The target was the lactose phosphotransferase system repressor from an unclassified Streptomyces.

Target sequence: MPRAQRTPGRGLPCEERRELIAGTVRTKGRVRVADLVRELGVSRMTIHRDLQHLDARGLVRRIRSGADSVDPVGPPDPVGPVDPTASTAPAA

Starting nanobody, numbered sequentially along the chain: QVQLQESGGGLVQAGGSLRLSCAASGRTSSILAMGWFRQAPGTEREFVAAIFWRDGNTYYADSVKGRFTISIDKAKNTVYLQMNSLKPEDTAVYYCAAYSASEDTGLTTYWGQGTQVTVSS

Co-folded model of the target and the binder:
Amino acid sequence: MPRAQRTPGRGLPCEERRELIAGTVRTKGRVRVADLVRELGVSRMTIHRDLQHLDARGLVRRIRSGADSVDPVGPPDPVGPVDPTASTAPAA
Amino acid sequence: QVQLQESGGGLVQAGGSLRLSCAASGRTSSILAMGWFRQAPGTEREFVAAIFWRDGNTYYADSVKGRFTISIDKAKNTVYLQMNSLKPEDTAVYYCAAYSASEDTGLTTYWGQGTQVTVSS
């Protein structure tokens, strides 16, 4: 597809884009802003707004470069803060 | 990787109906959503409709709401686009897209080759 045209917002609707981001986090555990910008074809600012929106609704947890899962059954973050819930002790 | 095969395009009179299909194969277990985009000559590719695998939630471009319906058959890994009340403005190549959560990159978009839909007056 030619990208020569200015294509402001001809991509996914905002609500669909946000649901896709949330689903990716749920499946993958983590997403990065750079990957979302590249794959969804929107600005970094748009992705940050999406992540802020999803975080405010408890659907993801924002991190430095993207978002993590908010999985209610286990420790929320195996990456980033080393042993992020180590205070919950070695469950294993 | 995911391969997409569209079918069901063709020529139809205004006011008519057509149903597009898109079958996904390959590593389909990580598909989050599938949908349709379209592109007419001299225009940019535009979003048409999408459906999410998990919840069945659907989204439509304003220009097709009420006329087009997207659905899935999970057993066949196939998405359908039922297009009713077709207008000449709907004439375009329709592309299937699949959004997949990959282990390495997070999100990957796969595209079909496209199927021509032509609506005559």
């Amino acid at each position: 597809m030619p990208r020569a045209q200015r294509t402001p917002g001809r991509g996914l609707p905002c609500e669909e884009r946000r649901e896709l981001i949330a689903g990716t986090v749920r499946t993958k555990g983590r997403v990065r802003v750079a990957d979302l910008v590249r794959e969804l074809g929107v600005s970094r600012m748009t992705i940050h707004r999406d992540l802020q929106h999803l975080d405010a609704r408890g659907l993801v947890r924002r991190i430095r470069s993207g978002a993590d899962s908010v999985d209610p059954v286990g420790p929320p973050d195996p990456v980033g803060p080393v042993d992020p819930t180590a205070s919950t002790a070695p469950a294993a | 990787q995911v391969q997409l095969q569209e079918s069901g395009g063709g020529l139809v009179q205004a006011g008519g109906s057509l149903r597009l299909s898109c079958a996904a194969s390959g590593r389909t277990s990580s598909i989050l959503a599938m949908g349709w985009f379209r592109q007419a000559p001299g225009t940019e590719r535009e979003f048409v409709a999408a459906i999410f695998w998990r919840d069945g939630n659907t989204y439509y471009a304003d220009s097709v709401k009420g006329r087009f319906t997207i659905s899935i058959d999970k057993a066949k890994n196939t998405v359908y686009l039922q297009m009713n009340s077709l207008k000449p403005e709907d004439t375009a190549v329709y592309y299937c897209a699949a959004y997949s959560a990959s282990e390495d990159t997070g999100l990957t978009t796969y595209w079909g080759q496209g199927t021509q839909v032509t609506v005559s007056s």

All structures and outcomes here were predicted by a model, not measured, and real binding may differ.

The first mutant changed the binder's alanine 101 to leucine and threonine 108 to arginine, both in CDR3. Ala101 had rested against target Thr27, while Thr108 had only grazed target Glu39. Per the model, the pair probably boosted affinity, and this mutant became the parent sequence. Leu101 reached target Thr24, Thr27 and Lys28, whereas Arg108 stayed marginal. The longer hydrophobic side chain plausibly covered more of the helix, though neither replacement was tested alone.

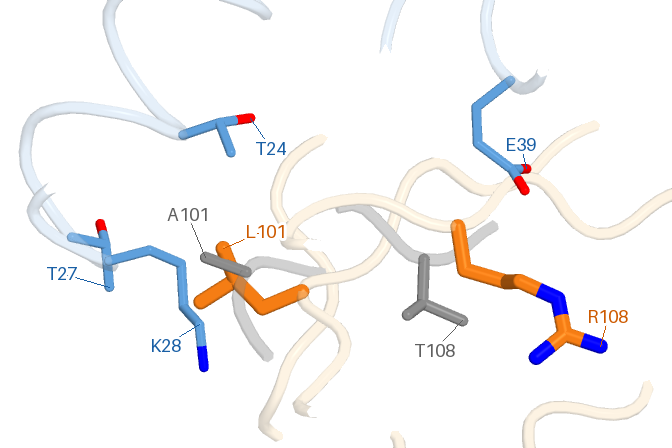
Alanine 101 to leucine and threonine 108 to arginine, with old side chains in gray, new ones in orange and target Thr24, Thr27, Lys28 and Glu39 in blue. Only one of the repeated predictions is pictured each time, with dashes for its possible hydrogen bonds; the text follows the consensus of the predictions, so the two can differ.

In CDR2, phenylalanine 52 to leucine was paired with tyrosine 59 to methionine. Phe52 had lain against target Glu19 and Leu20, and Tyr59 against target Glu15, Glu16 and Glu19, hydrogen bonding to the last. Of the two sequences, the parent was the better predicted binder. Leu52 met target Glu16 and Glu19 but missed Leu20, and Met59 touched target Pro13 and Glu16 with no hydrogen bond. Losing that bond and the Leu20 contact may have accounted for the drop.

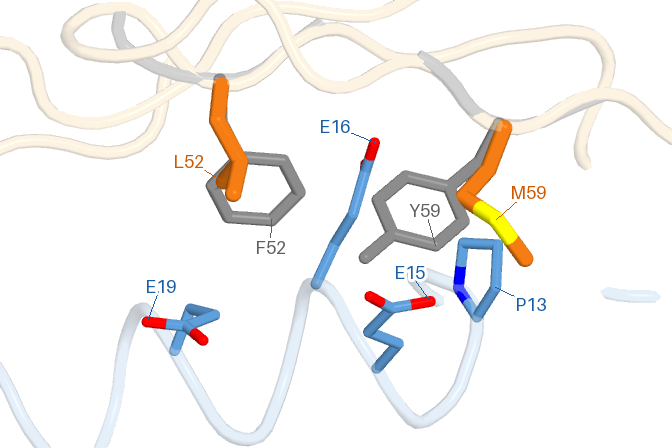
Tyrosine 59 to methionine and phenylalanine 52 to leucine, beside target Pro13, Glu15, Glu16 and Glu19.

Phenylalanine 52 to leucine was then combined with serine 102 to aspartate and arginine 108 to leucine. Phe52 had covered target Glu19 and Leu20, while Ser102 and Arg108 had brushed target Lys28 and Glu39, respectively. Following these replacements, the modelled complex showed severely impaired binding. The binder could not be placed reliably, leaving no contacts to explain why.

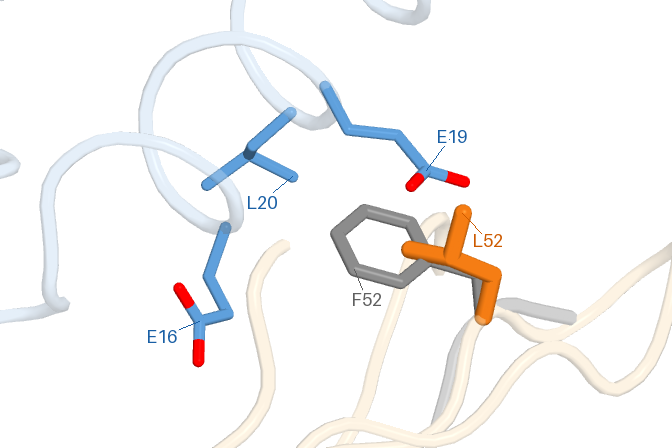
Phenylalanine 52 to leucine, overlaid on the parent pose near target Glu16, Glu19 and Leu20.

The next mutant carried tyrosine 99 to valine and arginine 108 to lysine. Tyr99, in CDR3, had sat against target Leu12, Leu20 and Leu40, with Arg108 at the edge of target Glu39. Under these replacements, the interface was expected to become much weaker. No dependable arrangement emerged, but valine may have been too short to span the leucines.

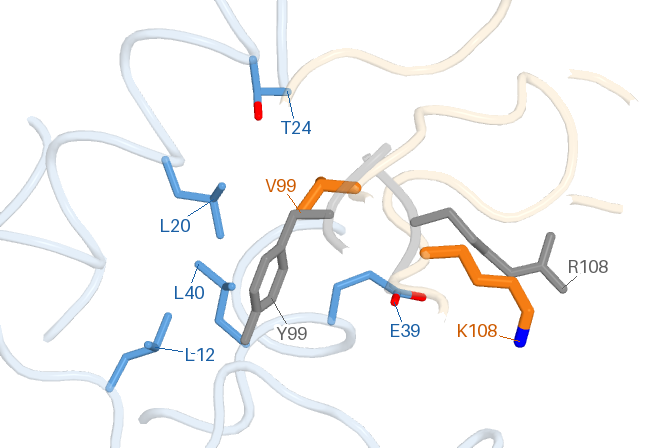
Tyrosine 99 to valine and arginine 108 to lysine, with target Leu12, Leu20, Glu39 and Leu40.

Tyrosine 99 to leucine came with threonine 105 to tryptophan. Tyr99 had contacted the same target leucines, and Thr105, further along CDR3, had touched target Asp35. Introducing the pair was predicted to lower binding sharply. The model found no convincing pose, and either the loss of a flat ring at 99 or the bulk at 105 could have been responsible.

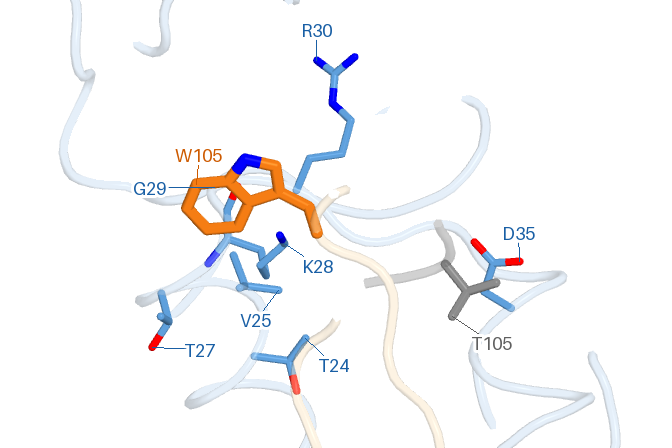
Threonine 105 to tryptophan, overlaid on the parent pose near target Thr24, Lys28, Arg30 and Asp35.

Another mutant combined tyrosine 59 to arginine with leucine 101 to phenylalanine. Tyr59 had lain along target Glu15, Glu16 and Glu19, and Leu101 along target Thr24, Thr27 and Lys28. The computed verdict on binding was strongly unfavorable, with the binder's position uncertain. Arginine might seem suited to a cluster of glutamates, but its charge was apparently not enough in this pairing.

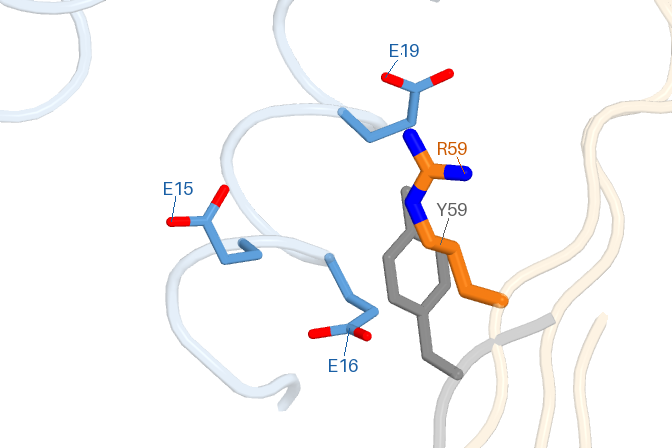
Tyrosine 59 to arginine, beside target Glu15, Glu16 and Glu19.

Tyrosine 99 to tryptophan, arginine 108 to lysine and threonine 109 to histidine were tried together. Tyr99 had occupied the target's leucine patch, Arg108 had skimmed target Glu39, and Thr109 had held that glutamate through hydrogen bonds involving the backbone. According to the model, the set probably lowered affinity. His109 kept those bonds and added one to the glutamate side chain, while Trp99 touched target Leu12 and Leu20 but not Leu40. The contacts gave no clear explanation, although the larger ring may have fitted less well.

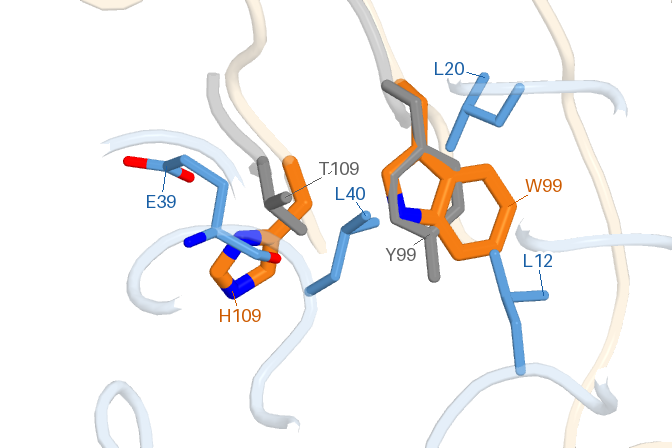
Tyrosine 99 to tryptophan and threonine 109 to histidine, with target Leu12, Leu20, Glu39 and Leu40.

Phenylalanine 52 to methionine was paired with tyrosine 99 to histidine. Both old rings had touched target Leu20, with Phe52 also on target Glu19 and Tyr99 on target Leu12 and Leu40. Between parent and mutant, the better predicted binder was the mutant, which became the parent sequence. Met52 preserved the contacts of Phe52, and His99 gave up only Leu40. The binder's framework residue Phe47 gained a backbone hydrogen bond to target Arg10 and contact with Gly11, while a few contacts elsewhere lapsed. The slimmer side chains may together have let the framework settle against this target loop.

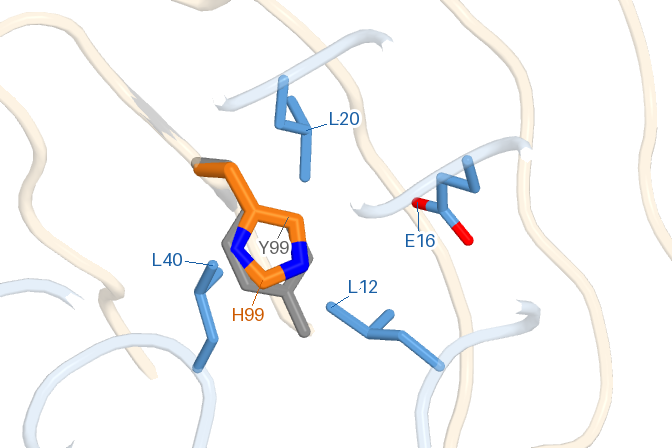
Tyrosine 99 to histidine, among target Leu12, Glu16, Leu20 and Leu40.

Tyrosine 59 to alanine came with leucine 101 to phenylalanine. In this parent, Tyr59 had touched target Pro13, Glu15 and Glu16 and hydrogen bonded to Glu19, while Leu101 had covered target Thr24, Thr27 and Lys28. After these replacements, predicted binding was greatly impaired and no reliable pose remained. Alanine lacked both ring and hydroxyl, and phenylalanine may have been too bulky at 101.

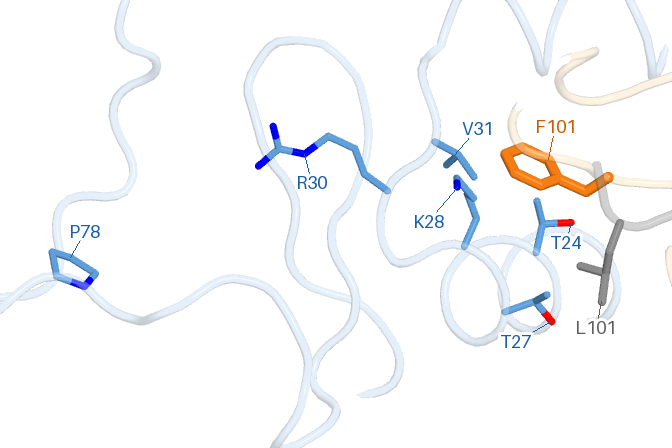
Leucine 101 to phenylalanine, near target Thr24, Thr27, Lys28 and Arg30.

The next mutant carried histidine 99 to phenylalanine, serine 102 to arginine and glutamate 103 to proline. His99 had contacted target Leu12 and Leu20, and the other two had just reached target Lys28. With these replacements, the interface was predicted to become far weaker. The structure was too uncertain to show why, though proline could have distorted CDR3 and arginine could have repelled the lysine.

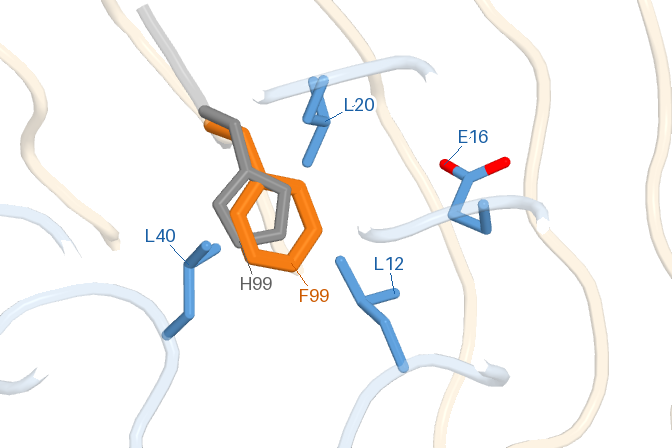
Histidine 99 to phenylalanine, with target Leu12, Glu16, Leu20 and Leu40.

Serine 30 to methionine, arginine 54 to lysine and leucine 101 to tryptophan altered all three CDRs. Ser30 had made no consistent contact, Arg54 had sat near the similarly charged target Arg26, and Leu101 had lain on target Thr24, Thr27 and Lys28. Introducing them was expected to reduce binding greatly, and the model could not settle on a pose. Every mutant with an aromatic residue at 101 had fared this way, suggesting a size limit, although each carried other replacements.

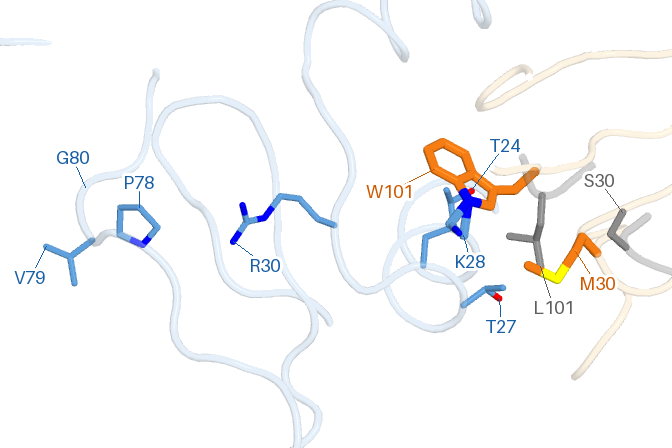
Leucine 101 to tryptophan and serine 30 to methionine, near target Thr24, Thr27, Lys28 and Val79.

Histidine 99 to tyrosine was combined with serine 102 to asparagine and glutamate 103 to serine. His99 had rested on target Leu12 and Leu20, with Ser102 and Glu103 at the fringe of target Lys28. The model's verdict was strongly unfavorable. Tyr99 regained target Leu40, and Asn102 and Ser103 stayed peripheral. However, binder Phe47 lost its hold on target Arg10 and Gly11, and binder Thr105 left target Asp35. This fitted the idea that histidine at 99 helped the framework sit against the target loop.

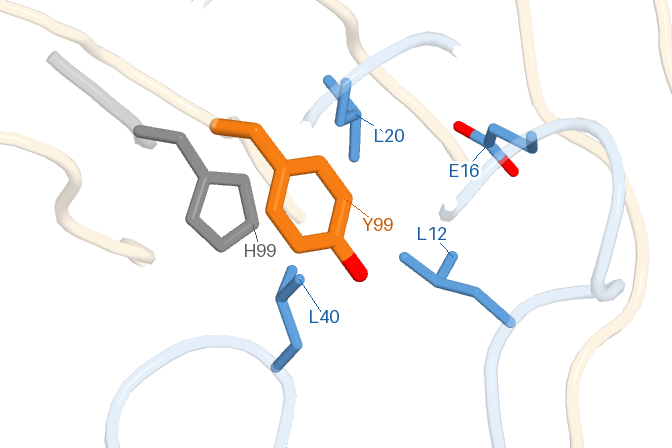
Histidine 99 to tyrosine, among target Leu12, Glu16, Leu20 and Leu40.

Arginine 54 to isoleucine came with serine 102 to tyrosine. Arg54 had been close to target Arg26, and Ser102 had grazed target Lys28. Per the model, the pair probably lowered affinity. Ile54 made no lasting contact and Tyr102 remained marginal. Binder Glu103 gained a backbone hydrogen bond to target Lys28, while binder Thr105 lost target Asp35. Any relief of charge repulsion was apparently outweighed.

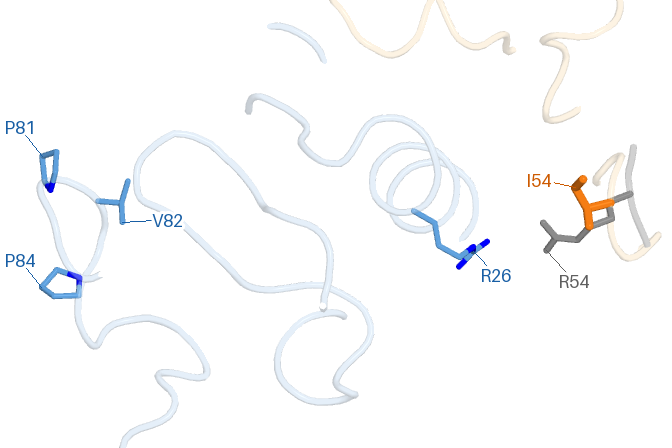
Arginine 54 to isoleucine, near target Arg26, Pro81, Val82 and Pro84.

Serine 102 to threonine, threonine 105 to serine and leucine 107 to asparagine followed. The old residues had met target Lys28 (faintly), Asp35 and Leu40, respectively. Of the two sequences, the parent was by far the better predicted binder. The mutant had no trustworthy pose, but placing a polar amide against target Leu40 was a plausible cost.

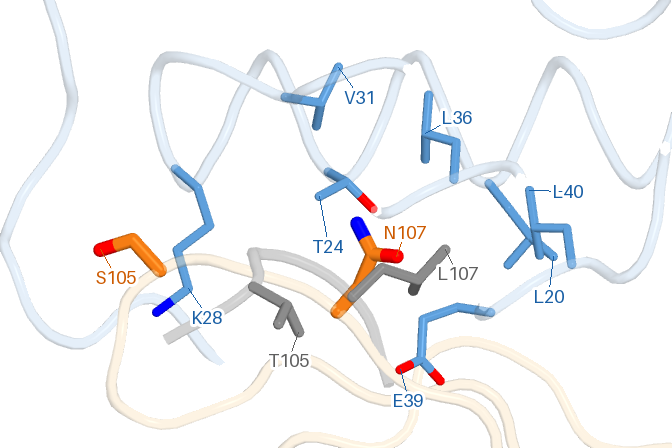
Leucine 107 to asparagine and threonine 105 to serine, overlaid on the parent pose near target Leu20, Thr24, Lys28 and Leu40.

Another mutant carried serine 30 to aspartate, histidine 99 to tyrosine and glutamate 103 to serine. Ser30 had lacked a steady partner, His99 had touched target Leu12 and Leu20, and Glu103 had skimmed target Lys28. Following the replacements, the modelled complex showed much poorer binding. Asp30 found no partner, Tyr99 added target Leu40, and Ser103 made a backbone hydrogen bond to target Lys28. Target Gly11 touched binder Phe37 instead of Phe47. These shifts did not explain so large a drop, and because both returns to Tyr99 included Ser103, their effects could not be separated.

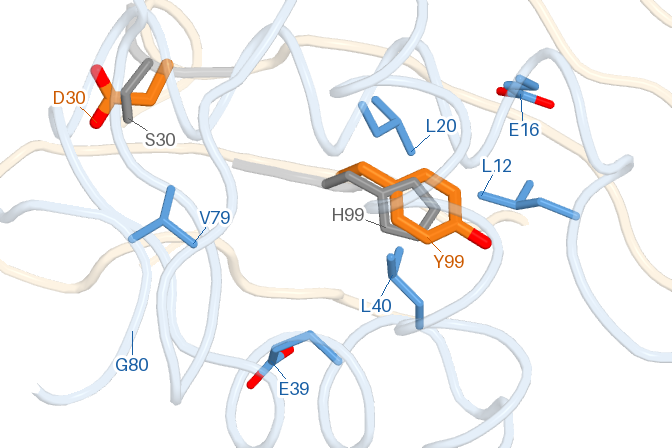
Histidine 99 to tyrosine and serine 30 to aspartate, with target Leu12, Leu20, Leu40 and Val79.

Tyrosine 59 to proline was paired with histidine 99 to aspartate. Tyr59 had lain against target Pro13 and the nearby glutamates, and His99 against target Leu12 and Leu20. Under this pair, the interface was expected to weaken greatly. The binder adopted a different pose, with Pro59 on target Arg49 and Gln52, and Asp99 touching target Met45 and hydrogen bonding to Ser43. Removing the tyrosine and bringing a charge to the leucines probably made the original site unsuitable.

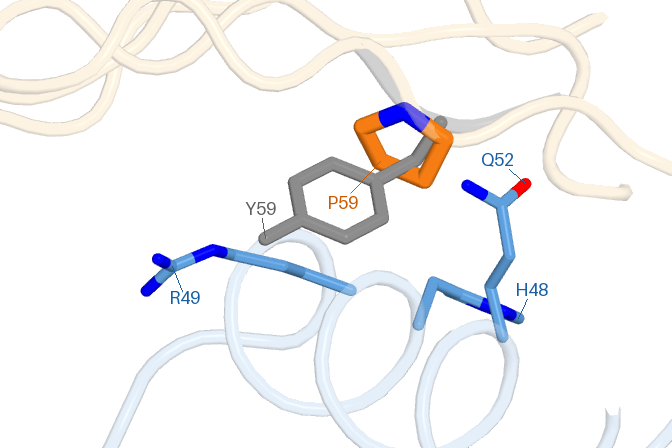
Tyrosine 59 to proline, with the parent overlaid on the mutant's pose beside target His48, Arg49 and Gln52.

Tyrosine 59 to asparagine came with glycine 106 to asparagine. Tyr59 had touched target Pro13, Glu15 and Glu16 and bonded to Glu19, while Gly106 had lightly met target Thr24 and Lys28. Introducing both was predicted to cut binding steeply, and the placement was unreliable. Asparagine may have been too short at 59 or too large at 106.

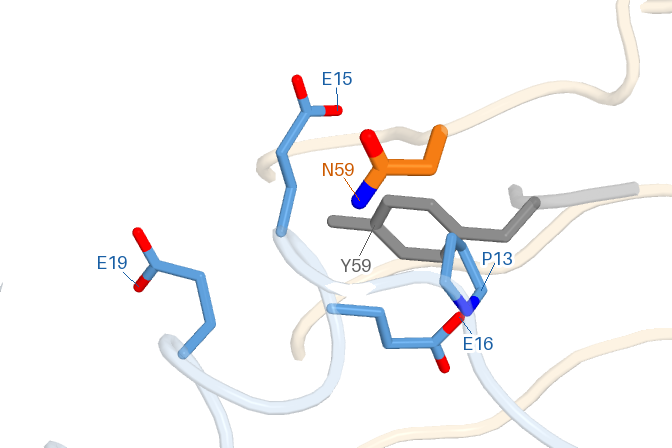
Tyrosine 59 to asparagine, beside target Pro13, Glu15, Glu16 and Glu19.

Tyrosine 59 to tryptophan was combined with histidine 99 to phenylalanine. Tyr59 had hydrogen bonded to target Glu19, and His99 had bridged target Leu12 and Leu20. The predicted effect on binding was strongly unfavorable. Trp59 lay along target Glu15, Glu16 and Glu19 without that bond, and Phe99 traded target Leu12 for Leu40. Binder Phe47 lost target Gly11, and binder Arg108 lost a salt bridge to target Glu39. Aromatic character alone thus seemed insufficient at one or both positions.

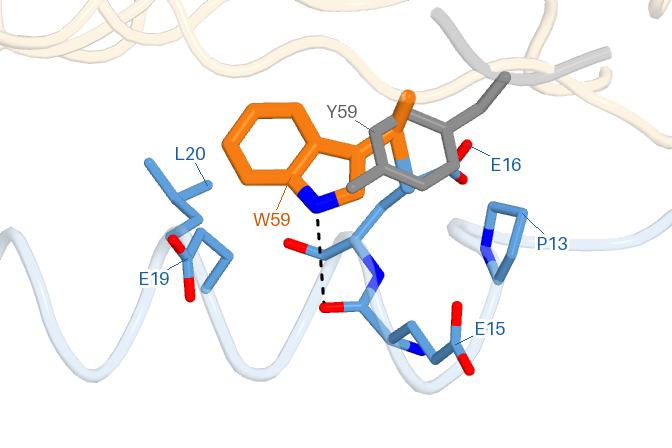
Tyrosine 59 to tryptophan, with target Pro13, Glu15, Glu16, Glu19 and Leu20.

Serine 102 to asparagine, glutamate 103 to aspartate and threonine 105 to serine were tried together. Ser102 and Glu103 had only brushed target Lys28, and Thr105 had rested on target Asp35. By the model's estimate, the set probably boosted affinity, and it was kept. Asp103 formed a salt bridge with target Lys28, Ser105 retained target Asp35, and Asn102 stayed peripheral. The shorter acid may have held its charge closer to the lysine, though no mutant isolated it.

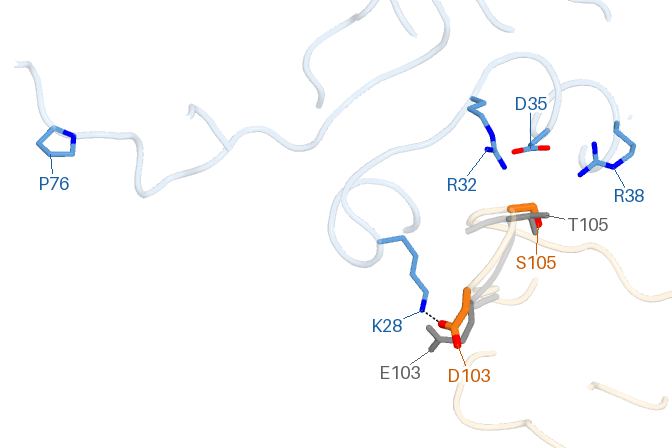
Threonine 105 to serine and glutamate 103 to aspartate, near target Lys28, Arg32, Asp35 and Arg38.

That mutant was the best overall, differing from the start by Met52, His99, Leu101, Asn102, Asp103, Ser105 and Arg108. It was predicted to bind far better than the starting nanobody, with moderate confidence in the modelled interface.

Final sequence: QVQLQESGGGLVQAGGSLRLSCAASGRTSSILAMGWFRQAPGTEREFVAAIMWRDGNTYYADSVKGRFTISIDKAKNTVYLQMNSLKPEDTAVYYCAAHSLNDDSGLRTYWGQGTQVTVSS

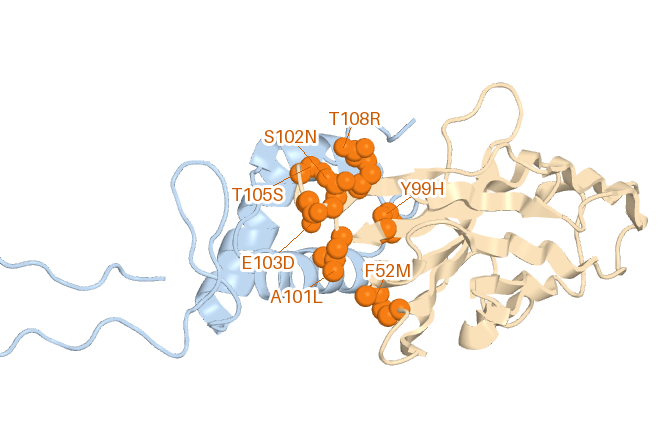
The whole final complex, with the target in pale blue, the binder in pale orange and side chains that differ from the start as orange spheres.

The predictions favored a binder that covered the target's exposed leucines and adjoining helix with medium-sized side chains. These were His99 on target Leu12 and Leu20, Met52 on target Glu19 and Leu20, Leu107 on target Thr24 and Leu40, and Leu101 on target Thr24, Thr27 and Lys28. Around them, the model favored Tyr59 for its ring and hydrogen bond to target Glu19, a short acid at 103 facing target Lys28, a small polar residue at 105 by target Asp35, and backbone bonding between Thr109 and target Glu39. The binder's framework residues Phe37, Glu46 and Phe47 held the target loop from Arg10 to Pro13.

Because replacements always came in groups, the things to avoid were inferred from combinations. Predicted binding fell whenever a mutant replaced Tyr59, gave up His99, or carried an aromatic residue at 101 or leucine at 52. It also fell with valine, leucine or tryptophan at 99, and in the one mutant that made position 107 polar.